Designing a Two-Helix Binder Against a Polynucleotide Kinase: What Each Edit Does

An arginine near the end of a helix rich in leucine and alanine is the most distinctive residue of this site: a long, positively charged side chain beside greasy neighbors. The target is a polynucleotide kinase from Micrococcaceae, possibly a single domain of it. Such enzymes add phosphate to the ends of nucleic acid strands.

Target sequence: MQERDAGLPAVYLVDIDGTVALFNGRNPYYESRVSSDLLNEPVAEVLKSLLATGEKLIFITGRTDASALDTAQWLARHGLENLAIHHRAGGDGRQDAVVKRELFEQHIRGQFRVKAVFDDRQQVVDMWRELGLTVFQVAPGNF

The binder is a minibinder of 75 residues, whose helix 1 and helix 2 both face the target.

Starting design: QEKKAKKEQRKIYMRQARNYIILIKLARKELRSLLEKRKKDGSSEEIDEKIKNQKAGLKGLINFLKQSLKALKKQ

This is the structural model for those sequences.
């Protein structure tokens, strides 16, 4: 498994809500106002340093694809270049860990070598670690 | 392994560029819609902020497309 990954393009996986984006007065389950989110400056600084050295980012988010344009523009406005942004499907109410595991299996496994993951929510962090990935847990995220 | 990885990298940049082109088209359409609304309804703090953010996002997407095309040119 890991041996077969050696020749694959390297990436970091990055969560959005609570990791690179902080809520600015909106309900975190109410995606229509994502354009007003605050940039999590310490995390963004690290990510931009990685980008400057040639590393690549893929975002995996629990936001639905209904916010895909707004999310892409928000990341672009803040200079967070990425190879892809993978979203929860609209109407999918399952837990974040379940959704993100499926997105990983569909888009990441066998296609990229994952160097590490940035995430905050403990349920999802546990899932990444079960997959054998190193996780930088950027904040307490017991929810 | 090396040859396969190089082919996969080129595919990634091609897909990235196609995605940015689509996003740019959608972002331009949204910006036009906001500009038409402001022309019809007049300026406000809300609409002016939306237009400002939309312009910044569009500029960022164009910059990302340029980077993807630059990476493909190196191939």
């Amino acid at each position: 498994m890991q041996e077969r990954d050696a020749g694959l393009p390297a990436v970091y996986l990055v969560d959005i809500d609570g990791t690179v984006a902080l809520f600015n007065g909106r309900n975190p389950y109410y995606e229509s106002r994502v354009s007003s989110d605050l940039l999590n400056e310490p995390v963004a600084e690290v990510l931009k340093s990685l980008l400057a050295t040639g590393e690549k980012l893929i975002f995996i988010t629990g936001r639905t694809d209904a916010s895909a344009l707004d999310t892409a523009q928000w990341l672009a406005r803040h200079g967070l270049e990425n190879l892809a942004i993978h979203h929860r499907a609209g109407g999918d109410g399952r837990q974040d860990a379940v959704v993100k595991r499926e997105l990983f299996e569909q888009h990441i496994r066998g296609q990229f070598r994952v160097k590490a993951v940035f995430d905050d929510r403990q349920q999802v962090v546990d899932m990444w670690r079960e997959l054998g990935l190193t996780v930088f847990q950027v904040a307490p995220g017991n929810f | 392994q090396e040859k396969k990885a190089k082919k996969e990298q080129r595919k990634i940049y091609m897909r990235q560029a196609r995605n940015y082109i689509i996003l740019i088209k959608l972002a331009r359409k949204e910006l036009r819609s906001l500009l038409e609304k402001r022309k019809k309804d007049g300026s406000s703090e809300e609409i002016d902020e939306k237009i400002k953010n939309q312009k910044a996002g569009l500029k960022g997407l164009i910059n990302f497309l340029k980077q993807s095309l630059k990476a493909l040119k190196k191939q």

That arginine is Arg77 of the target. Its helix also brings Leu69, Ala72, Gln73 and Ala76 to the site, and nearby loops add Pro9, Leu80, Glu81, Asn82, Leu83 and Phe112. In the starting design, helix 2 of the binder holds Arg77 through Asn53 and Ala56, and sets Leu61 and Phe64 against Ala76. Helix 1 reaches the loops with Ile12, Gln16 and Tyr20.

Nothing here has been made or tested in a laboratory: structures and binding effects alike are computed predictions. Each design below starts from the reference, meaning the best design so far, and replaces it only if predicted to bind better.

1. Can Leu23→Glu + Leu61→Val be regarded as beneficial for engagement of the target? No, the pair is predicted to be strongly detrimental, and the reference stands. In the reference, Leu23 on helix 1 lies against the target's Ala72, and Leu61 on helix 2 against Ala76. With both changed, the model settles on no trustworthy pose, so there are no new contacts to compare. Glutamate's negative charge probably suits the greasy surroundings of Ala72 poorly, but the pair cannot be separated here.

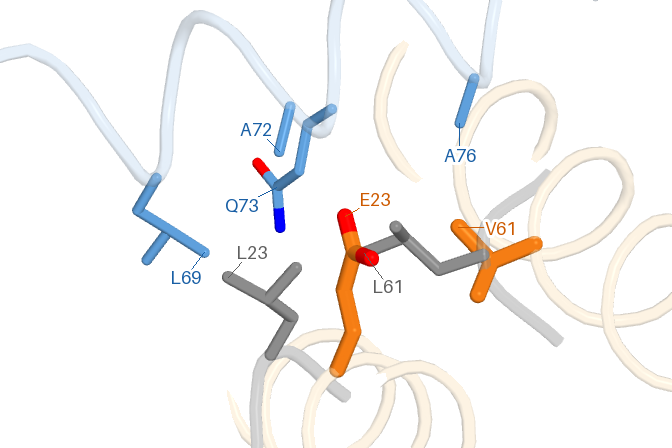
Close-up of Leu23→Glu and Leu61→Val, old side chains gray and new ones orange, with the target's Leu69, Ala72, Gln73 and Ala76 in blue. Each close-up shows one of several predicted models, with close polar atoms joined by dashes; the text follows the consensus of the predictions, so the two can differ.

2. If Ala5→Tyr + Tyr20→Gln were the only difference from the reference, would predicted binding remain the same? No, it would decrease, so neither edit is kept. Both positions are on helix 1. Ala5 only grazes the target's Gly7, and tyrosine there adds no more than a light touch on Leu8. Tyr20 hydrogen-bonds to the backbone of Asn82, while Gln20 finds no lasting partner. The binder's Tyr13 gains a hydrogen bond to Lys56, which evidently does not compensate. The lost Tyr20 bond is a likely cause, though not an isolated one.

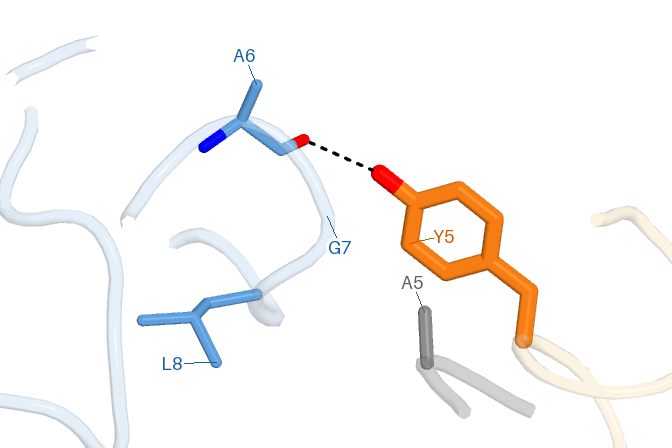
Close-up of Ala5→Tyr, with the target's Ala6, Gly7 and Leu8.

3. Up, down, or flat: predicted binding after Ala5→Pro? Flat; the reference is unchanged. Proline at this helix 1 position loses the faint touch on the target's Gly7, and the binder's Ile12 no longer rests against Pro9. Position 5 contributes so little contact to begin with that a small effect is unsurprising.

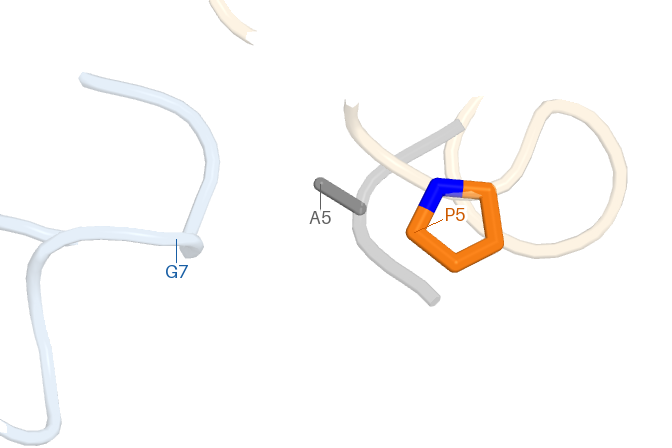
Close-up of Ala5→Pro, with the target's Gly7.

4. Can Tyr20→His + Phe64→His be regarded as beneficial for engagement of the target? No, together they are predicted to be severely detrimental, and the reference stays. Tyr20 on helix 1 bonds to the backbone of Asn82. Phe64 on helix 2 covers Ala76, Gly79, Leu80 and Glu81, one of the widest contacts in the interface. The variant yields no reliable pose, so its contacts explain nothing directly. Histidine is smaller than phenylalanine and probably covers that surface less well, but the blame may be shared with position 20.

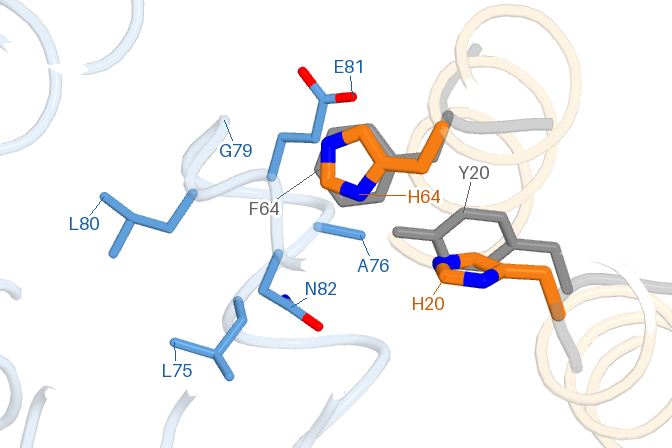
Close-up of Tyr20→His and Phe64→His, with the target's Leu75, Ala76, Gly79, Leu80, Glu81 and Asn82.

5. If Leu23→Met + Gly57→Arg were the only difference from the reference, would predicted binding remain the same? No, it would decrease sharply, and both edits are dropped. Leu23 faces Ala72 from helix 1. Gly57, on helix 2, lightly touches Gln73, Ala76 and Arg77. Again no dependable pose emerges. Arginine at 57 would bring a bulky positive charge close to the target's own Arg77, a plausible source of trouble; methionine, greasy like leucine, is harder to fault, but the two are not tested apart.

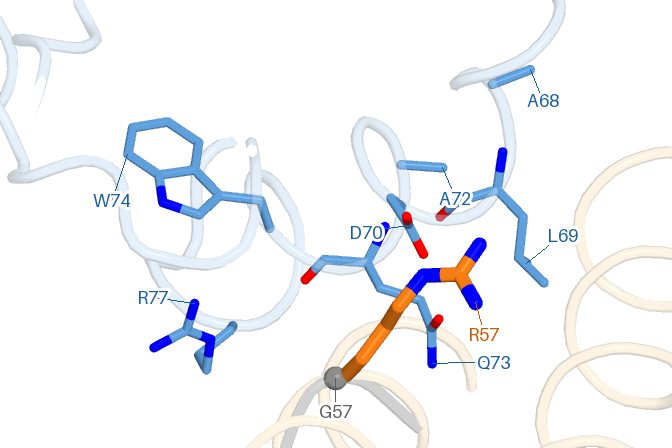
Close-up of Gly57→Arg, the variant laid onto the earlier design's pose, with the target's Ala68, Leu69, Asp70, Ala72, Gln73, Trp74 and Arg77.

6. Up, down, or flat: predicted binding after Asn53→Ser? Flat, so the reference keeps its asparagine. Asn53 on helix 2 both hydrogen-bonds to the target's Arg77 and lies against it. Serine keeps the bond but loses the broader contact. Elsewhere, Tyr13 of the binder now bonds to Lys56 and rests on it. Serine is small but still polar, which may be enough to satisfy Arg77.

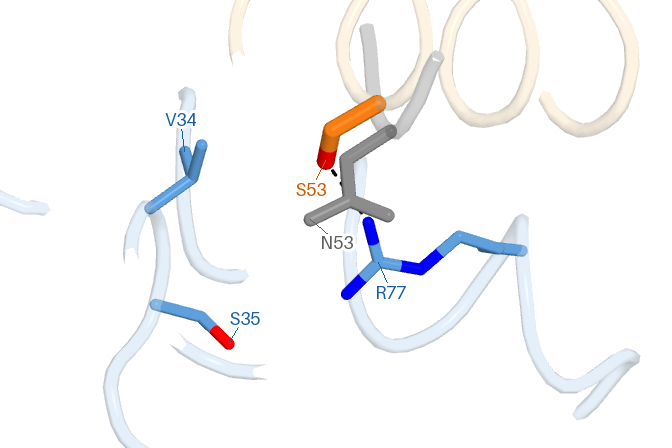
Close-up of Asn53→Ser, with the target's Val34, Ser35 and Arg77.

7. Can Glu30→Gln be regarded as beneficial for engagement of the target? Yes, it is predicted to be beneficial, and the design with Gln30 becomes the reference. Glu30, on helix 1, has no lasting contact with the target. Glutamine at the same place lightly touches Leu69, Asp70 and Gln73. The likely gain is electrostatic: the edit removes a negative charge near the target's negatively charged Asp70, while leaving a polar side chain.

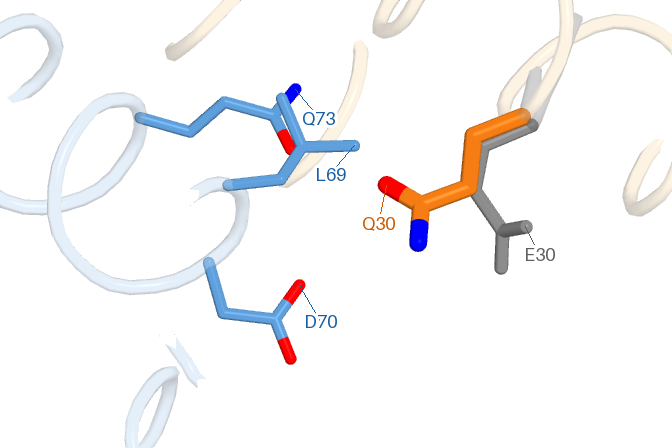
Close-up of Glu30→Gln, with the target's Leu69, Asp70 and Gln73.

8. If Ile12→Leu + Asn53→His were the only difference from the reference, would predicted binding remain the same? Yes, it would stay about the same, and neither edit is carried forward. On helix 1, Ile12 rests on Pro9 and Leu83; Leu12 keeps Pro9 but exchanges Leu83 for Phe112. On helix 2, His53 gives up the hydrogen bond to Arg77, still lies against it, and bonds instead to the backbone of Ser35. One greasy residue replaces another, and one polar residue replaces another, so losses and gains may roughly cancel.

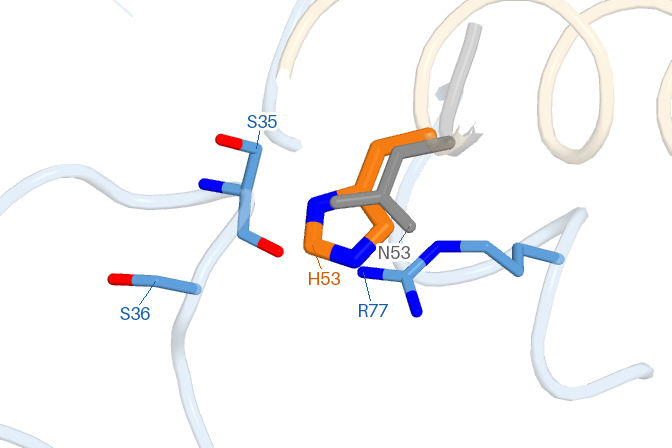
Close-up of Asn53→His, with the target's Ser35, Ser36 and Arg77.

9. Up, down, or flat: predicted binding after Glu8→Ile + Gly57→Ala? Up, and both edits enter the reference. Glu8 on helix 1 has no lasting contact, whereas Ile8 sits against the target's Pro9. On helix 2, Ala57 makes a firmer contact with Gln73 than glycine did. Around them, the binder's Gln9 also meets Pro9, Arg15 bonds to the backbone of Leu83, and Gln30 bonds to Gln73. Ile12 leaves Pro9, and Ala27 and Gln54 leave Gln73. A greasy side chain probably suits Pro9 better than a charged one, but the pair shares the credit.

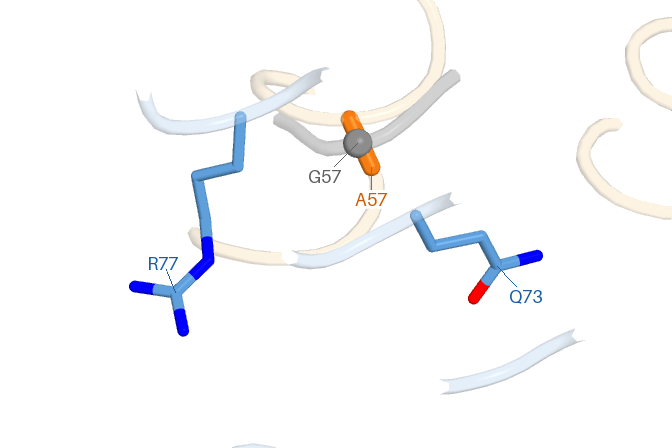
Close-up of Gly57→Ala, with the target's Gln73 and Arg77.

10. Can Ile8→Lys + Ala56→Tyr be regarded as beneficial for engagement of the target? No, the pair is predicted to be strongly detrimental, and the reference stands. Lys8 leaves Pro9 and merely brushes Gly110. Tyr56, on helix 2, still lies against Arg77 as alanine did. The hydrogen bonds from Tyr13 to Lys56 and from Arg15 to the backbone of Leu83 both disappear. Replacing a greasy side chain with a charged one at Pro9 is a reasonable suspect, but the bulk of Tyr56 cannot be cleared.

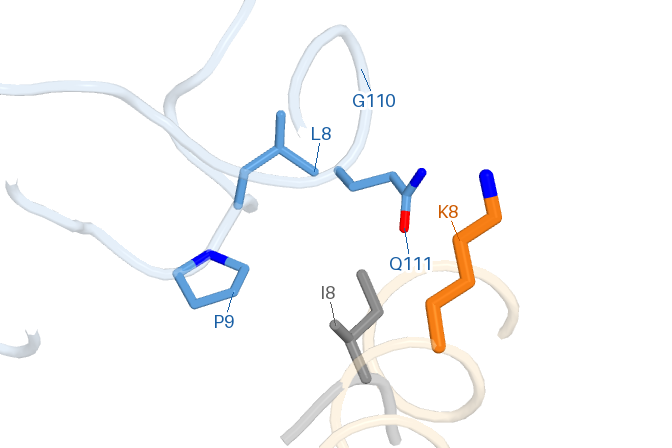
Close-up of Ile8→Lys, with the target's Leu8, Pro9, Gly110 and Gln111.

11. If Asn53→Leu were the only difference from the reference, would predicted binding remain the same? No, it would decrease sharply, so asparagine stays. Leu53 still rests against the target's Arg77, and the neighboring Ala57 joins it there, yet the hydrogen bond to Arg77 is gone. Arg15 also loses its bond to the backbone of Leu83. Leucine is nonpolar and cannot hydrogen-bond through its side chain, so it probably leaves the arginine poorly satisfied. Serine and histidine, both polar, cost little at this position.

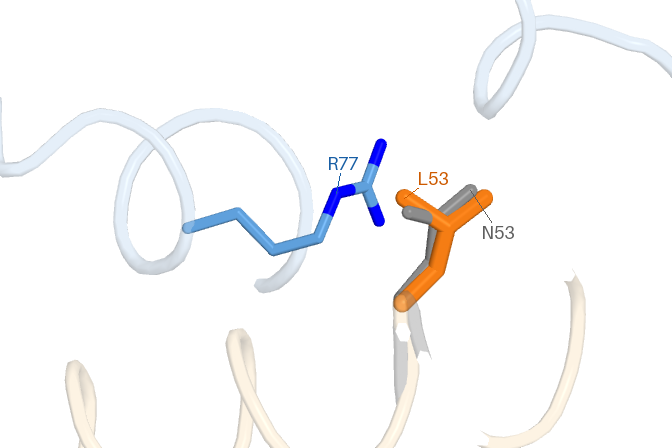
Close-up of Asn53→Leu, with the target's Arg77.

12. Up, down, or flat: predicted binding after Ala56→Pro + Phe64→Leu? Down, by a large margin, and the reference is kept. Both sites are on helix 2, where Ala56 meets Arg77 and Phe64 spans Ala76, Gly79, Leu80 and Glu81. The model offers no pose worth trusting, so the contacts cannot say which edit does the harm. Proline tends to disrupt a helix when placed within it, which makes it a likely contributor; leucine is also smaller than phenylalanine.

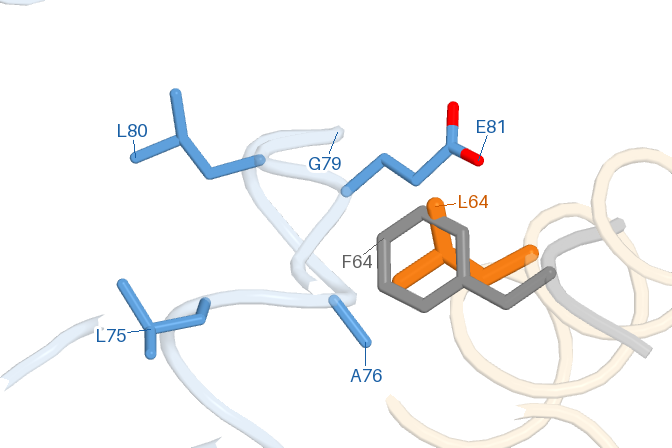
Close-up of Phe64→Leu, with the target's Leu75, Ala76, Gly79, Leu80 and Glu81.

13. Can Gln1→Lys + Tyr13→Phe be regarded as beneficial for engagement of the target? No, it is predicted to be detrimental, and both edits are set aside. Gln1, in the loop before helix 1, only skims Gly7, and Lys1 finds nothing lasting. Phe13 keeps its place against Leu83 but loses the hydrogen bond that Tyr13 makes to the target's Lys56. Arg15 loses its bond to the backbone of Leu83 as well. Phenylalanine lacks tyrosine's hydroxyl, the probable reason the Lys56 bond goes.

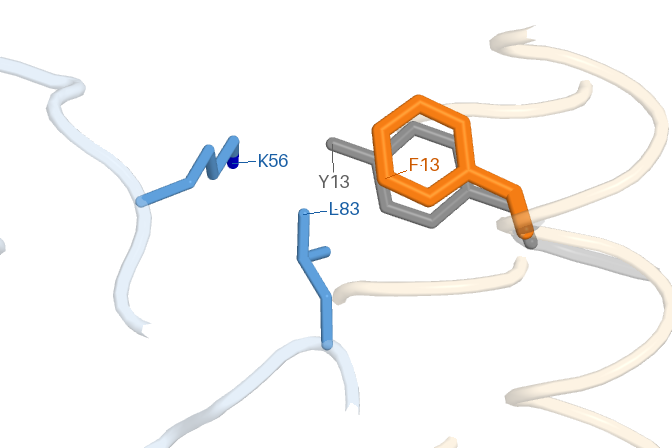
Close-up of Tyr13→Phe, with the target's Lys56 and Leu83.

14. If Ala56→Ser + Phe64→Asn were the only difference from the reference, would predicted binding remain the same? No, it would decrease, and the reference is unchanged. Here the binder takes up a different pose. Ser56 leaves Arg77 and just grazes Arg4, while Asn64 abandons the surface around Leu80 to bond with His107 and Gln111. Asparagine is small and polar, so it probably cannot replace phenylalanine's broad greasy contact, though serine's share is unknown.

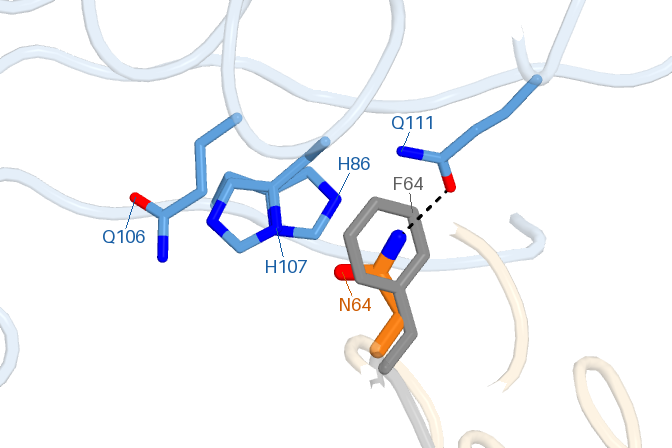
Close-up of Phe64→Asn, the old binder laid onto the new pose, with the target's His86, Gln106, His107 and Gln111.

15. Up, down, or flat: predicted binding after Leu23→His? Down, steeply, so leucine remains. Leu23 lightly touches the target's Leu69 and Ala72; His23 rests against Leu69 only. Two hydrogen bonds farther along helix 1 vanish, Tyr13 to Lys56 and Arg15 to the backbone of Leu83. Histidine is more polar than leucine and likely fits this greasy patch less well. As the sole edit, it shows that position 23 matters more than its light contacts suggest.

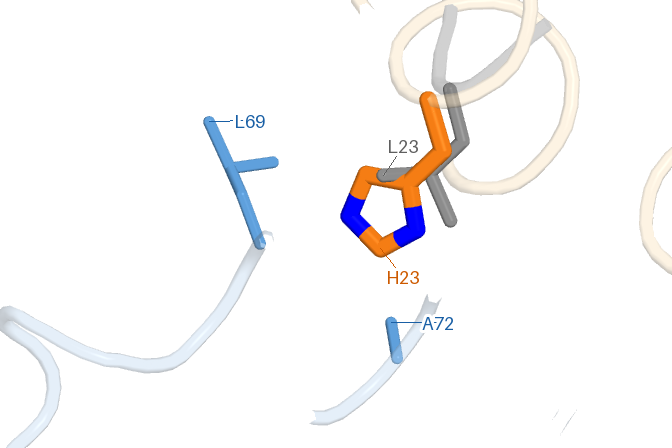
Close-up of Leu23→His, with the target's Leu69 and Ala72.

16. Can Arg15→Gln + Leu61→Val be regarded as beneficial for engagement of the target? No, the pair is predicted to be severely detrimental, and the reference holds. On helix 1, Arg15 bonds to the backbone of Leu83, and Gln15 makes no lasting contact. On helix 2, Val61 still lies against Ala76, as Leu61 did. Glutamine is shorter than arginine, which may explain the lost bond, but valine's smaller size could matter too.

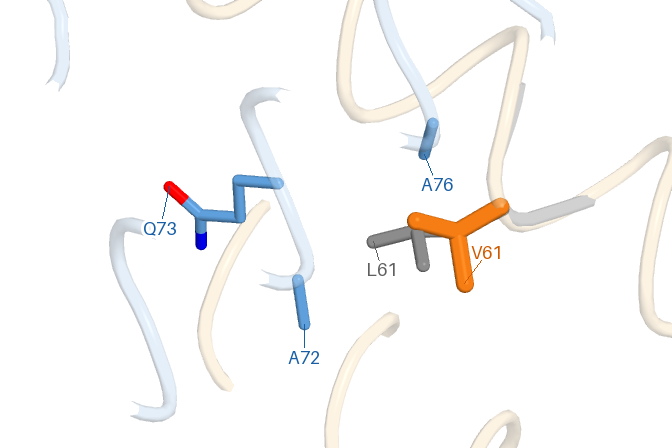
Close-up of Leu61→Val, with the target's Ala72, Gln73 and Ala76.

17. If Gln9→Asn + Asn19→Tyr were the only difference from the reference, would predicted binding remain the same? No, it would increase, and both edits join the reference. Both are on helix 1. Asn9 touches the target's Pro9 more lightly than Gln9 did. Asn19 has no lasting contact, while Tyr19 skims Ala72 and Ile85. Tyrosine's larger aromatic side chain may help there, but these contacts are too faint to account fully for the gain.

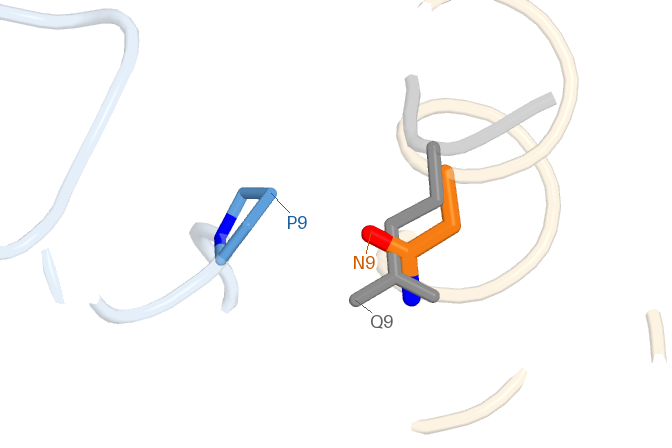
Close-up of Gln9→Asn, with the target's Pro9.

18. Up, down, or flat: predicted binding after Gln1→Asn + Gln16→Ser? Down, and the reference keeps both glutamines. Gln1 rests on Ala6 and Gly7, and Asn1 holds neither. On helix 1, Gln16 bonds to the backbones of Asn82 and Leu83 and lies against Leu83; Ser16 retains only the Leu83 bond. Arg15 loses its own bond to that backbone. Tyr13 settles on Lys56 and Leu23 on Ala72, without rescuing the design. Serine is shorter than glutamine and probably reaches less of the loop.

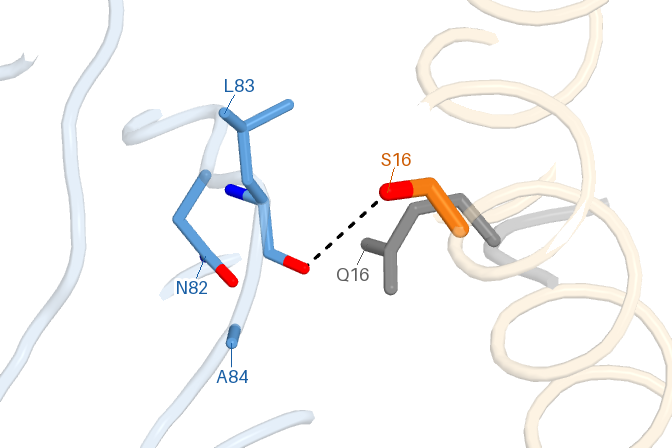
Close-up of Gln16→Ser, with the target's Asn82, Leu83 and Ala84.

19. Can Asn53→Leu + Leu61→Phe be regarded as beneficial for engagement of the target? No, it is predicted to be detrimental, and the reference stands. Phe61 spreads across Ala72, Gln73 and Ala76, more than Leu61 covers, and Gln16 gains a bond to Glu81. Against that, Leu53 cannot hydrogen-bond to Arg77, Arg15 loses the Leu83 backbone, and Gln67 leaves Glu81. Leucine at 53 is sharply unfavorable alone in an earlier reference, so it is the likelier culprit; the effect of Phe61 remains open.

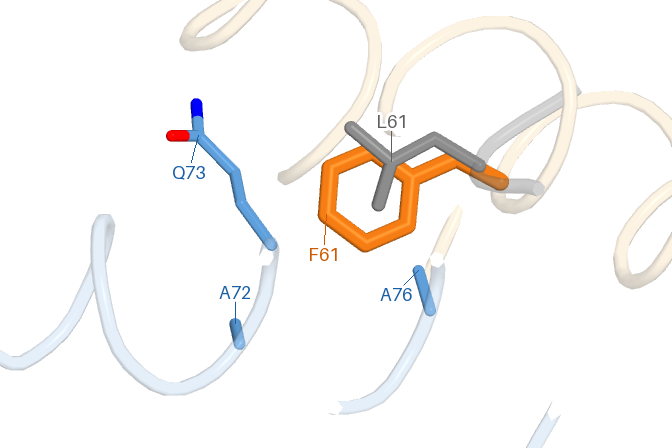
Close-up of Leu61→Phe, with the target's Ala72, Gln73 and Ala76.

The overall best is therefore the reference formed by Gln9→Asn + Asn19→Tyr, which also carries Glu8→Ile, Glu30→Gln and Gly57→Ala. It is predicted to bind far better than the starting design.

Final design: QEKKAKKINRKIYMRQARYYIILIKLARKQLRSLLEKRKKDGSSEEIDEKIKNQKAALKGLINFLKQSLKALKKQ

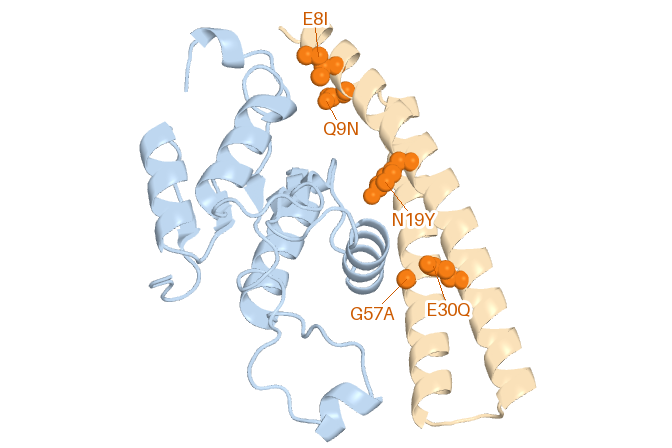
The whole final complex, target pale blue and binder pale orange, with the side chains that differ from the start shown as orange spheres.

What does this target want from a binder? The predictions favor a polar side chain at position 53 to meet Arg77: asparagine, serine and histidine are all tolerated, histidine alongside another edit, while leucine alone is costly. They favor leucine at 23, facing Leu69 and Ala72, where histidine alone fails badly. Phe64 appears to need its size and greasy character over Ala76, Gly79 and Leu80, since every replacement comes with a loss, though always beside a second edit. Leu61 is best left alone on similar, equally shared evidence.

Along the loops, the predictions favor side chains that can hydrogen-bond: Tyr13 to Lys56, and Arg15, Gln16 and Tyr20 to the backbones of Asn82 and Leu83. Each was changed only in company, so their separate worth is uncertain. A greasy residue at position 8 seems to suit Pro9, and alanine at 57 to suit Gln73, though they were gained together. At position 30, neutral glutamine is preferred to glutamate near Asp70, and that edit was tested alone.

What should be avoided is charge at 8 or 23, a bulky positive residue at 57, and proline at 56, each a caution drawn from paired edits. Position 5, by contrast, tolerates proline and offers little to gain.